Researcher: The target is a peptidase S24/S26A/S26B/S26C domain-containing protein from a Halobacteriovoraceae bacterium.

Target sequence: MKITKEEFNKIKSNFKKPRQVKILTGSMDPFIKAGDRVTIRPFNSEDLKEFDTIVFWQDDKLICHFLYKKEVRSDSLVYHTKGLNSKELDSPVNEEQILGVVTAPTLPSWKKFLMRFIF

Starting nanobody, numbered sequentially: EVQLVESGGGLVQPGGSLRLSCAASGFDIVYFTMAWFRQAPGKEREFVAESSVTGIVKYGASVVGRFTMSRDDSKNTVYLQMNSLRAEDTAVYYCAAKDVLRGTTEFQYWGQGTLVTVSS

Predicted complex (target, then binder):
Amino acid sequence: MKITKEEFNKIKSNFKKPRQVKILTGSMDPFIKAGDRVTIRPFNSEDLKEFDTIVFWQDDKLICHFLYKKEVRSDSLVYHTKGLNSKELDSPVNEEQILGVVTAPTLPSWKKFLMRFIF
Amino acid sequence: EVQLVESGGGLVQPGGSLRLSCAASGFDIVYFTMAWFRQAPGKEREFVAESSVTGIVKYGASVVGRFTMSRDDSKNTVYLQMNSLRAEDTAVYYCAAKDVLRGTTEFQYWGQGTLVTVSS
């Protein structure tokens, strides 16, 4: 199912409380399996940390992947994301595309550190 | 608790008008594609109208030009204005909701329906 940019923008502007989202793909398996429900919350840009799991809009769909890296470009932040089972990074993500942060399930900080060696 | 409650059905003469309402509770329709379906006795459920979260509406061929769907996110309610009613519009009318964040084509929530009878 496609989500237009206009639809996403309206959803994001009204997103004030945590809610559940069903994950349809296995790109984060075994951490998040296809058919799992995850809880997401709204975020402030300063809240996003490497290897947080985020939900963002890209190519007319919502994607749930790891935040791999934040990069400063010309006074703005660009976010690089990657699925657990992906060989390559996703196309760069701007803050406007990010809906929220997954709060359940999460990885503990020590596992997030170890992910640097696997990715 | 999630509920969709339709109202405004009744008996009306051919050529008349009715306005249906569907009040949602337990969720915010701002995240949902909202739709109207209808089912006449002995027939399969028929698509009537669908409103995207941005208010773009699609209509079924049998009702286009006669029915108007709208949404009021602040009242958590959708409407179906039915004009130039015909005997073949007689059906139970259902409100339905589809969560855009689930990435599915299936409607998850359904009302219990309101009966519209078009008869002389």

Modeller: All structures and binding outcomes here are computer predictions, not measurements.

Researcher: The first trial makes F32L, D99H, G103V and T104E in the binder. What happens?

Modeller: The variant is expected to be a weaker binder. It has no reliable pose, so its contacts are unknown. D99 in CDR3 forms a salt bridge with the target's R19, which a mostly neutral histidine would probably lose, but any of the swaps could contribute.

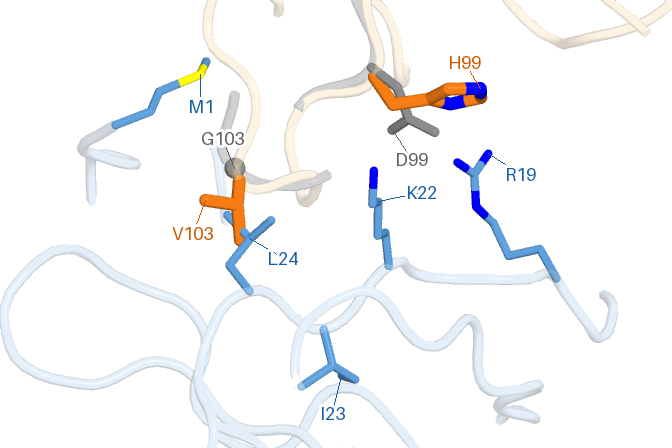
D99H and G103V laid onto the earlier pose near target M1, R19 and L24, with old side chains gray, new ones orange and target residues blue. These views use one predicted model apiece and draw its polar contacts as dashes; the discussion ignores those that don't recur across predictions.

Researcher: What about T54H in CDR2?

Modeller: A weaker binder is expected. T54 rests against E6 and E7 on the target's helix. The variant cannot be placed with confidence, perhaps because a ring is too bulky there.

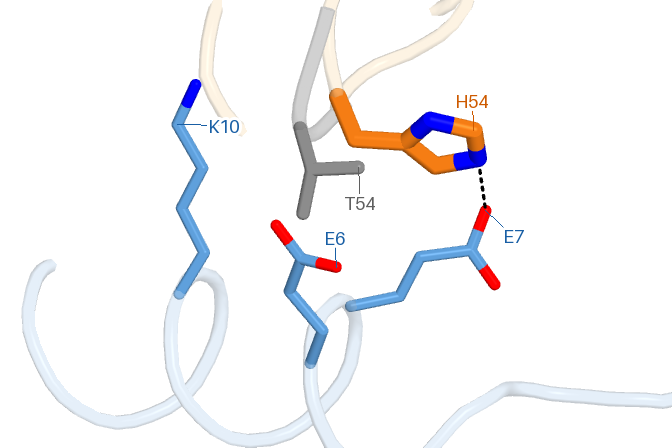
T54H beside target E6, E7 and K10.

Researcher: And Y31H with S52H?

Modeller: That pair is also expected to be a weaker binder, with an uncertain pose. Y31 in CDR1 lies against the target's I11 and R19 and hydrogen-bonds to its N14 backbone, while S52 in CDR2 only grazes target E7. Histidine at 31 offers less nonpolar surface, which may matter.

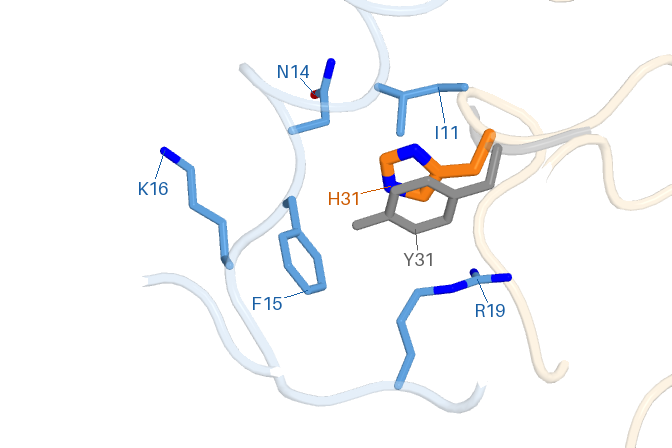
Y31H laid onto the earlier pose, near target I11, N14 and R19.

Researcher: Suppose only S52 changes, as S52T?

Modeller: Expected binding is about the same. Serine hardly reaches the target's E7, so there may be little to lose, though the threonine variant's pose is unresolved.

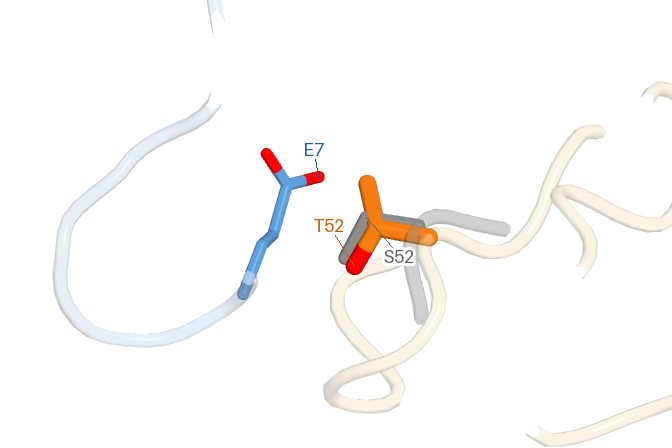
S52T near target E7.

Researcher: How do V53I and G103N fare?

Modeller: They make little difference to expected binding. In CDR2, I53 keeps valine's contact with target E7 and its backbone hydrogen bond to K10, and adds I11. N103 settles against the target's M1 and L24, which glycine only brushes, and hydrogen-bonds to the M1 backbone. These added contacts don't explain the flat result.

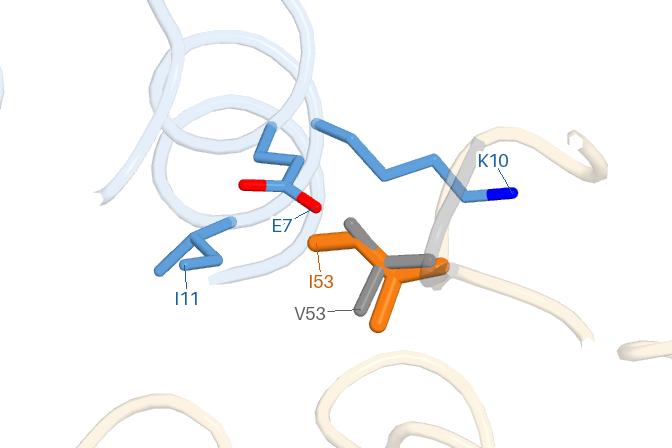
V53I with target E7, K10 and I11.

Researcher: The next trial combines S52I, V53A, L101W and R102G.

Modeller: It is expected to be a weaker binder, and no dependable pose emerges. L101 in CDR3 sits among the target's I11, R19, V21 and L62, where tryptophan may not fit. Alanine also shortens the side chain facing target E7, so the cause is unclear.

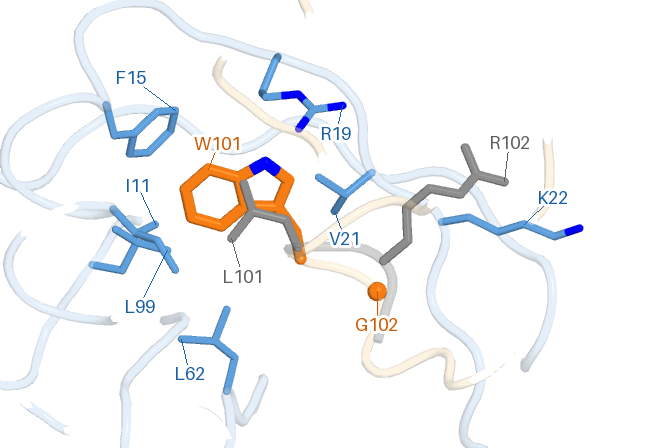
L101W and R102G near target I11, V21, K22 and L62.

Researcher: What does Y31F do?

Modeller: It is expected to be a stronger binder and becomes the best design so far. Removing the hydroxyl gives up the hydrogen bond to the target's N14 backbone, but the ring keeps I11 and R19 and now lies against N14 and F15 too. I infer that this patch values a nonpolar ring above that bond.

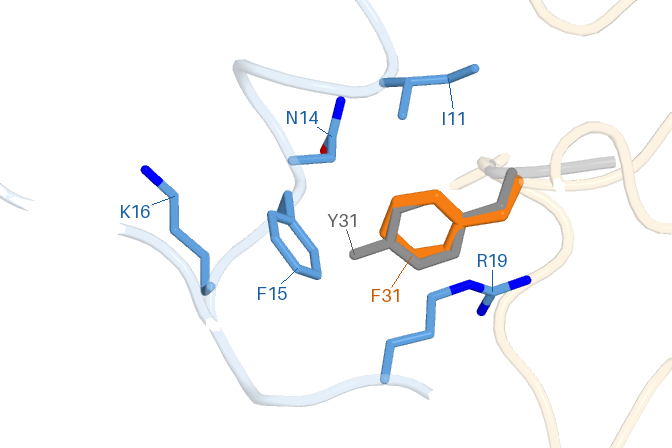
Y31F among target I11, N14, F15 and R19.

Researcher: Building on that, F31N with L101W?

Modeller: Expect a much weaker binder. Asparagine removes the ring, and tryptophan replaces a leucine that here touches target V21. With no trustworthy pose, I can't divide the loss between them.

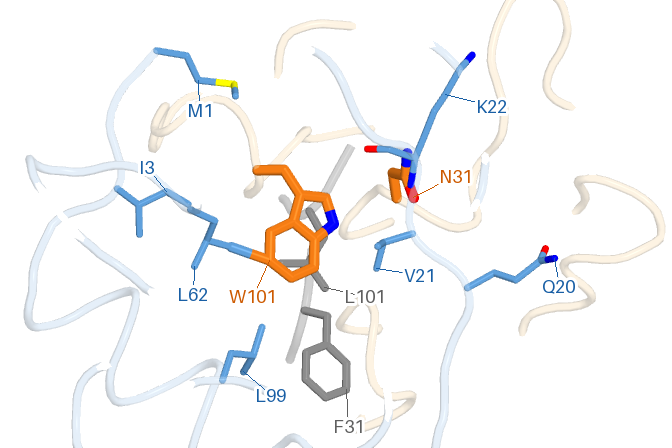
L101W and F31N, with target V21, L62 and L99.

Researcher: And F31Y with T54F?

Modeller: This too is expected to be a much weaker binder, with no settled pose. It restores the less favored tyrosine and puts a large ring against the target's acidic E6 and E7. As with histidine, bulk at 54 may be a problem.

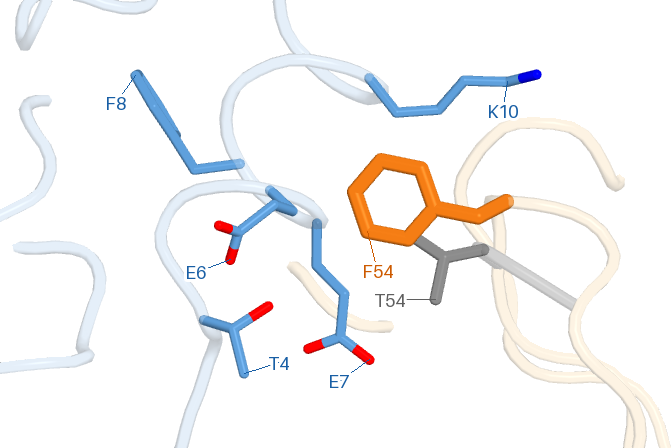
T54F near target E6, E7 and K10.

Researcher: What about F31H alone?

Modeller: That swap is enough to give a much weaker expected binder. The pose is uncertain, but the smaller, more polar ring probably replaces phenylalanine poorly against target I11 and F15. Being aromatic seems insufficient.

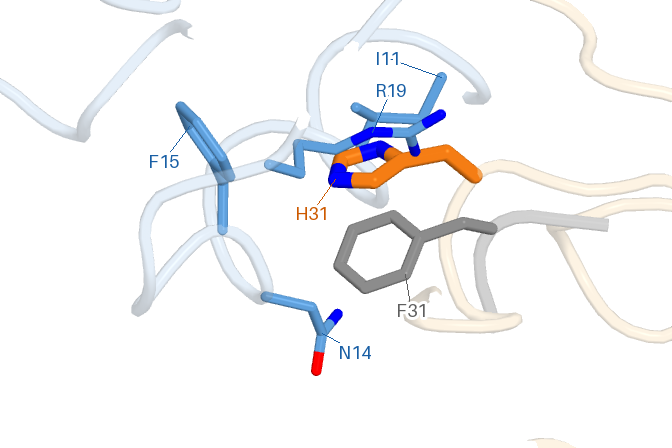
F31H with target I11, N14, F15 and R19.

Researcher: What comes of D99E and G103M in CDR3?

Modeller: The result is expected to be a much stronger binder, and both swaps are carried forward. In the phenylalanine design, D99 has no lasting target contact, whereas the longer E99 reaches target R19 for a salt bridge. Where glycine offers almost nothing, M103 spreads across the target's M1, I3, K22 and L24. The binder's L101 also picks up target L99. Charge pairing and nonpolar burial are both plausible causes, and neither swap is tested alone.

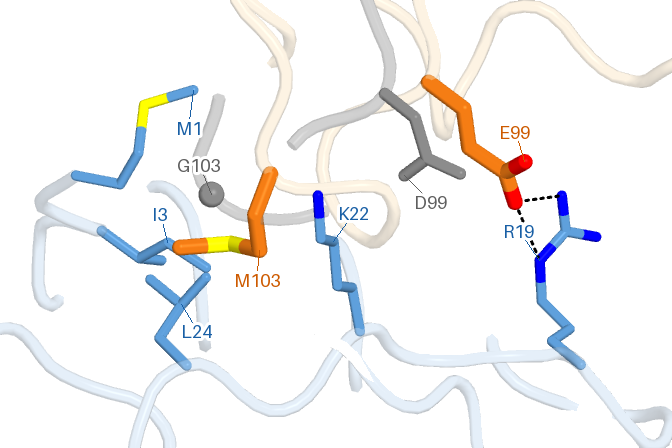
G103M and D99E with target M1, I3, R19, K22 and L24.

Researcher: On top of those, V30N, F32Y, V53I and R102L?

Modeller: A stronger binder is expected, making this the best design so far. N30 in CDR1 keeps valine's contacts with target K10 and N14 and adds a hydrogen bond to N14. Y32, like phenylalanine, only skims target R19. I53 extends its packing to target K10 and I11. L102 lies against the target's Q20 and R37, where arginine had placed positive charge near R37, so relief of repulsion may help.

Elsewhere, M103 gains target L62, V100 loses its packing against target I11, and the framework's R71 comes near the like-charged target K10. No single swap can take the credit.

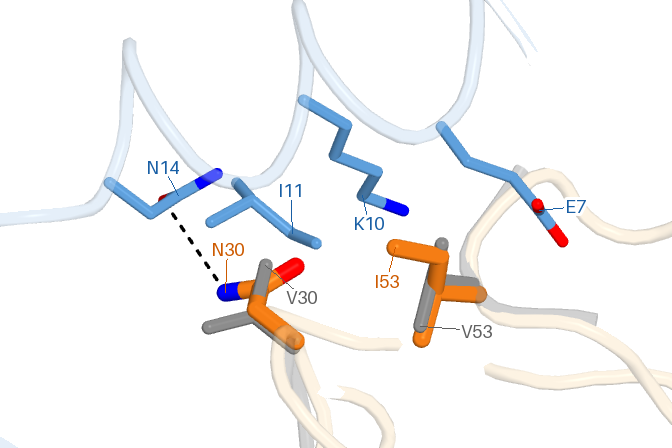
V53I and V30N with target E7, K10, I11 and N14.

Researcher: How about methionines, F31M and I53M?

Modeller: The variant is expected to be a much weaker binder and cannot be placed reliably. Both side chains stay nonpolar, but flexible chains may match the surface around target I11 less well than a flat ring and a branched isoleucine.

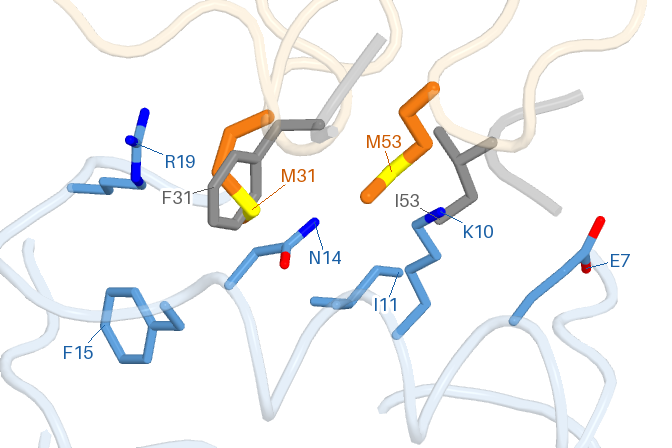
F31M and I53M near target E7, I11, F15 and R19.

Researcher: And N30R, F31I, S52P and T104K?

Modeller: Again, a much weaker binder is expected. R30 preserves asparagine's contacts, but I31 holds only target I11 and R19, losing N14 and F15. P52 makes no steady contact, and K104 brings positive charge near target R37. T54 shifts from target E7 to K10, and M103 leaves target L62. The missing ring and the repulsion are both suspects.

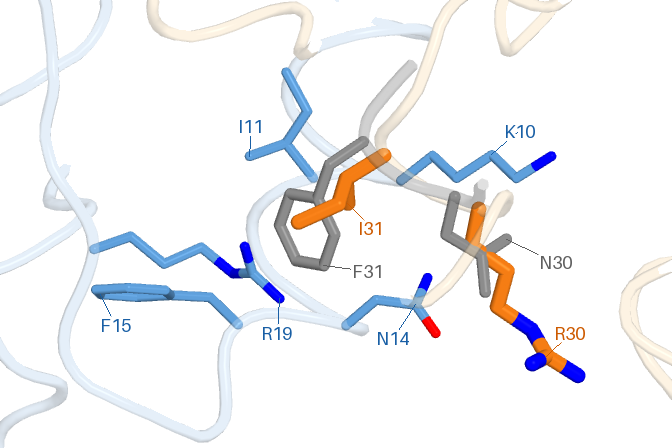
F31I and N30R with target K10, I11, N14, F15 and R19.

Researcher: What about F31D, S52R, L102F and T105L?

Modeller: Together they are expected to make a much weaker binder, without a credible pose. The ring at 31 becomes a charge, and a bulkier residue replaces leucine beside target Q20 and R37. S52 and T105 have little or no contact to lose.

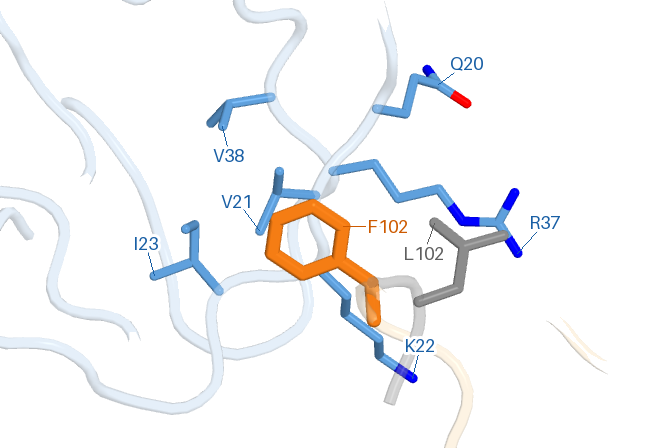
L102F laid onto the earlier pose, near target Q20, K22 and R37.

Researcher: Then what does F31D do by itself?

Modeller: Even alone, it is expected to be a much weaker binder. D31 forms a salt bridge with target R19 and a hydrogen bond to N14, but abandons I11 and F15. The binder's N30 loses its own bond to N14, and M103 loses target L62. New polar bonds apparently cannot repay the lost nonpolar packing.

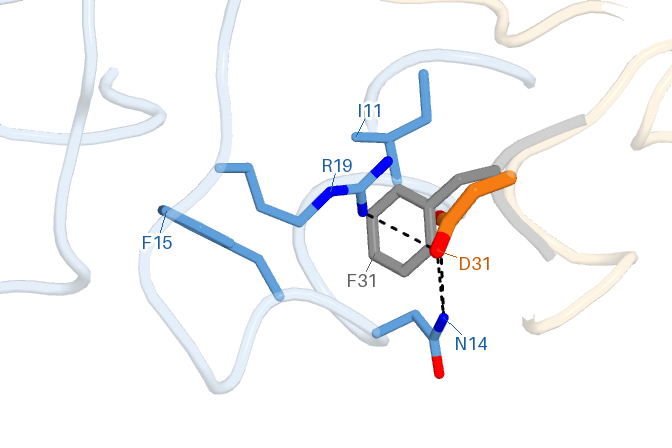
F31D with target I11, N14, F15 and R19.

Researcher: And V100I in CDR3?

Modeller: It is expected to be neither a stronger nor a weaker binder, so it is not kept. Isoleucine presses against target I11, which valine only brushes, while I53 loses its packing with target K10. The changes may offset each other.

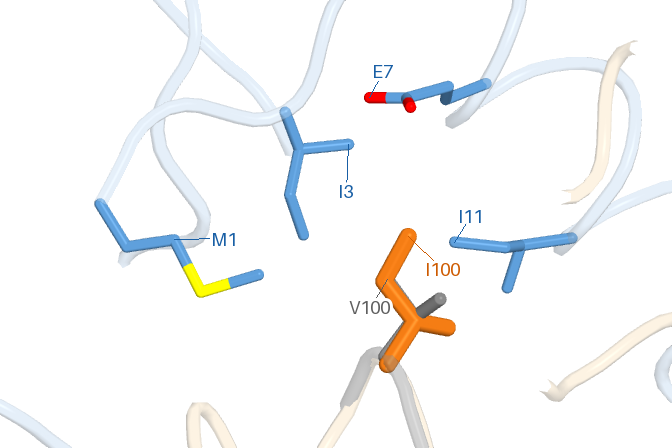
V100I near target I3, E7 and I11.

Researcher: Which design is best overall?

Modeller: The one from trial 12, carrying V30N, Y31F, F32Y, V53I, D99E, R102L and G103M. It is expected to be a much stronger binder than the start, and its interface is modelled with confidence.

Final sequence: EVQLVESGGGLVQPGGSLRLSCAASGFDINFYTMAWFRQAPGKEREFVAESSITGIVKYGASVVGRFTMSRDDSKNTVYLQMNSLRAEDTAVYYCAAKEVLLMTTEFQYWGQGTLVTVSS

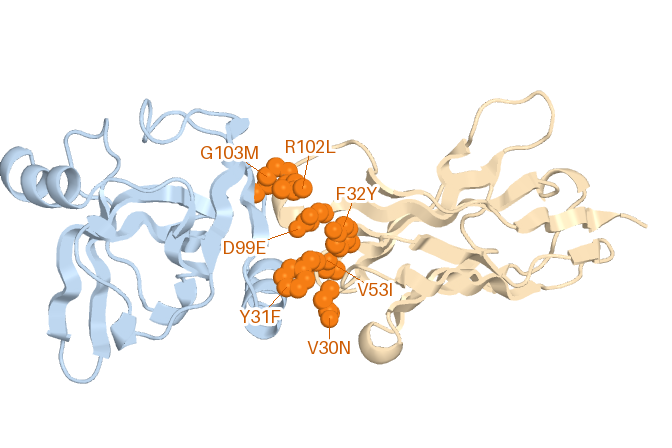
The final complex, with the target pale blue, the binder pale orange and side chains that differ from the start as orange spheres.

Researcher: What does this target want from a binder?

Modeller: The predictions most clearly favor phenylalanine at binder position 31, against target I11, N14, F15 and R19. Along the target's helix, they favor a small residue such as T54 beside E6 and E7. The best design also has N30 bonding to target N14, a branched I53 against I11, and the framework's D73 paired with K10.

In CDR3, they favor E99 pairing with target R19, L101 against I11 and V21 with a backbone hydrogen bond to K22, an uncharged L102 beside R37, and a long nonpolar M103 covering M1, I3, L24 and L62. The swaps behind these arrive in groups, so their individual value is less certain.

The predictions argue against polar or charged residues at 31 and rings at 54. More tentatively, they disfavor tryptophan at 101 and positive charge near target R37.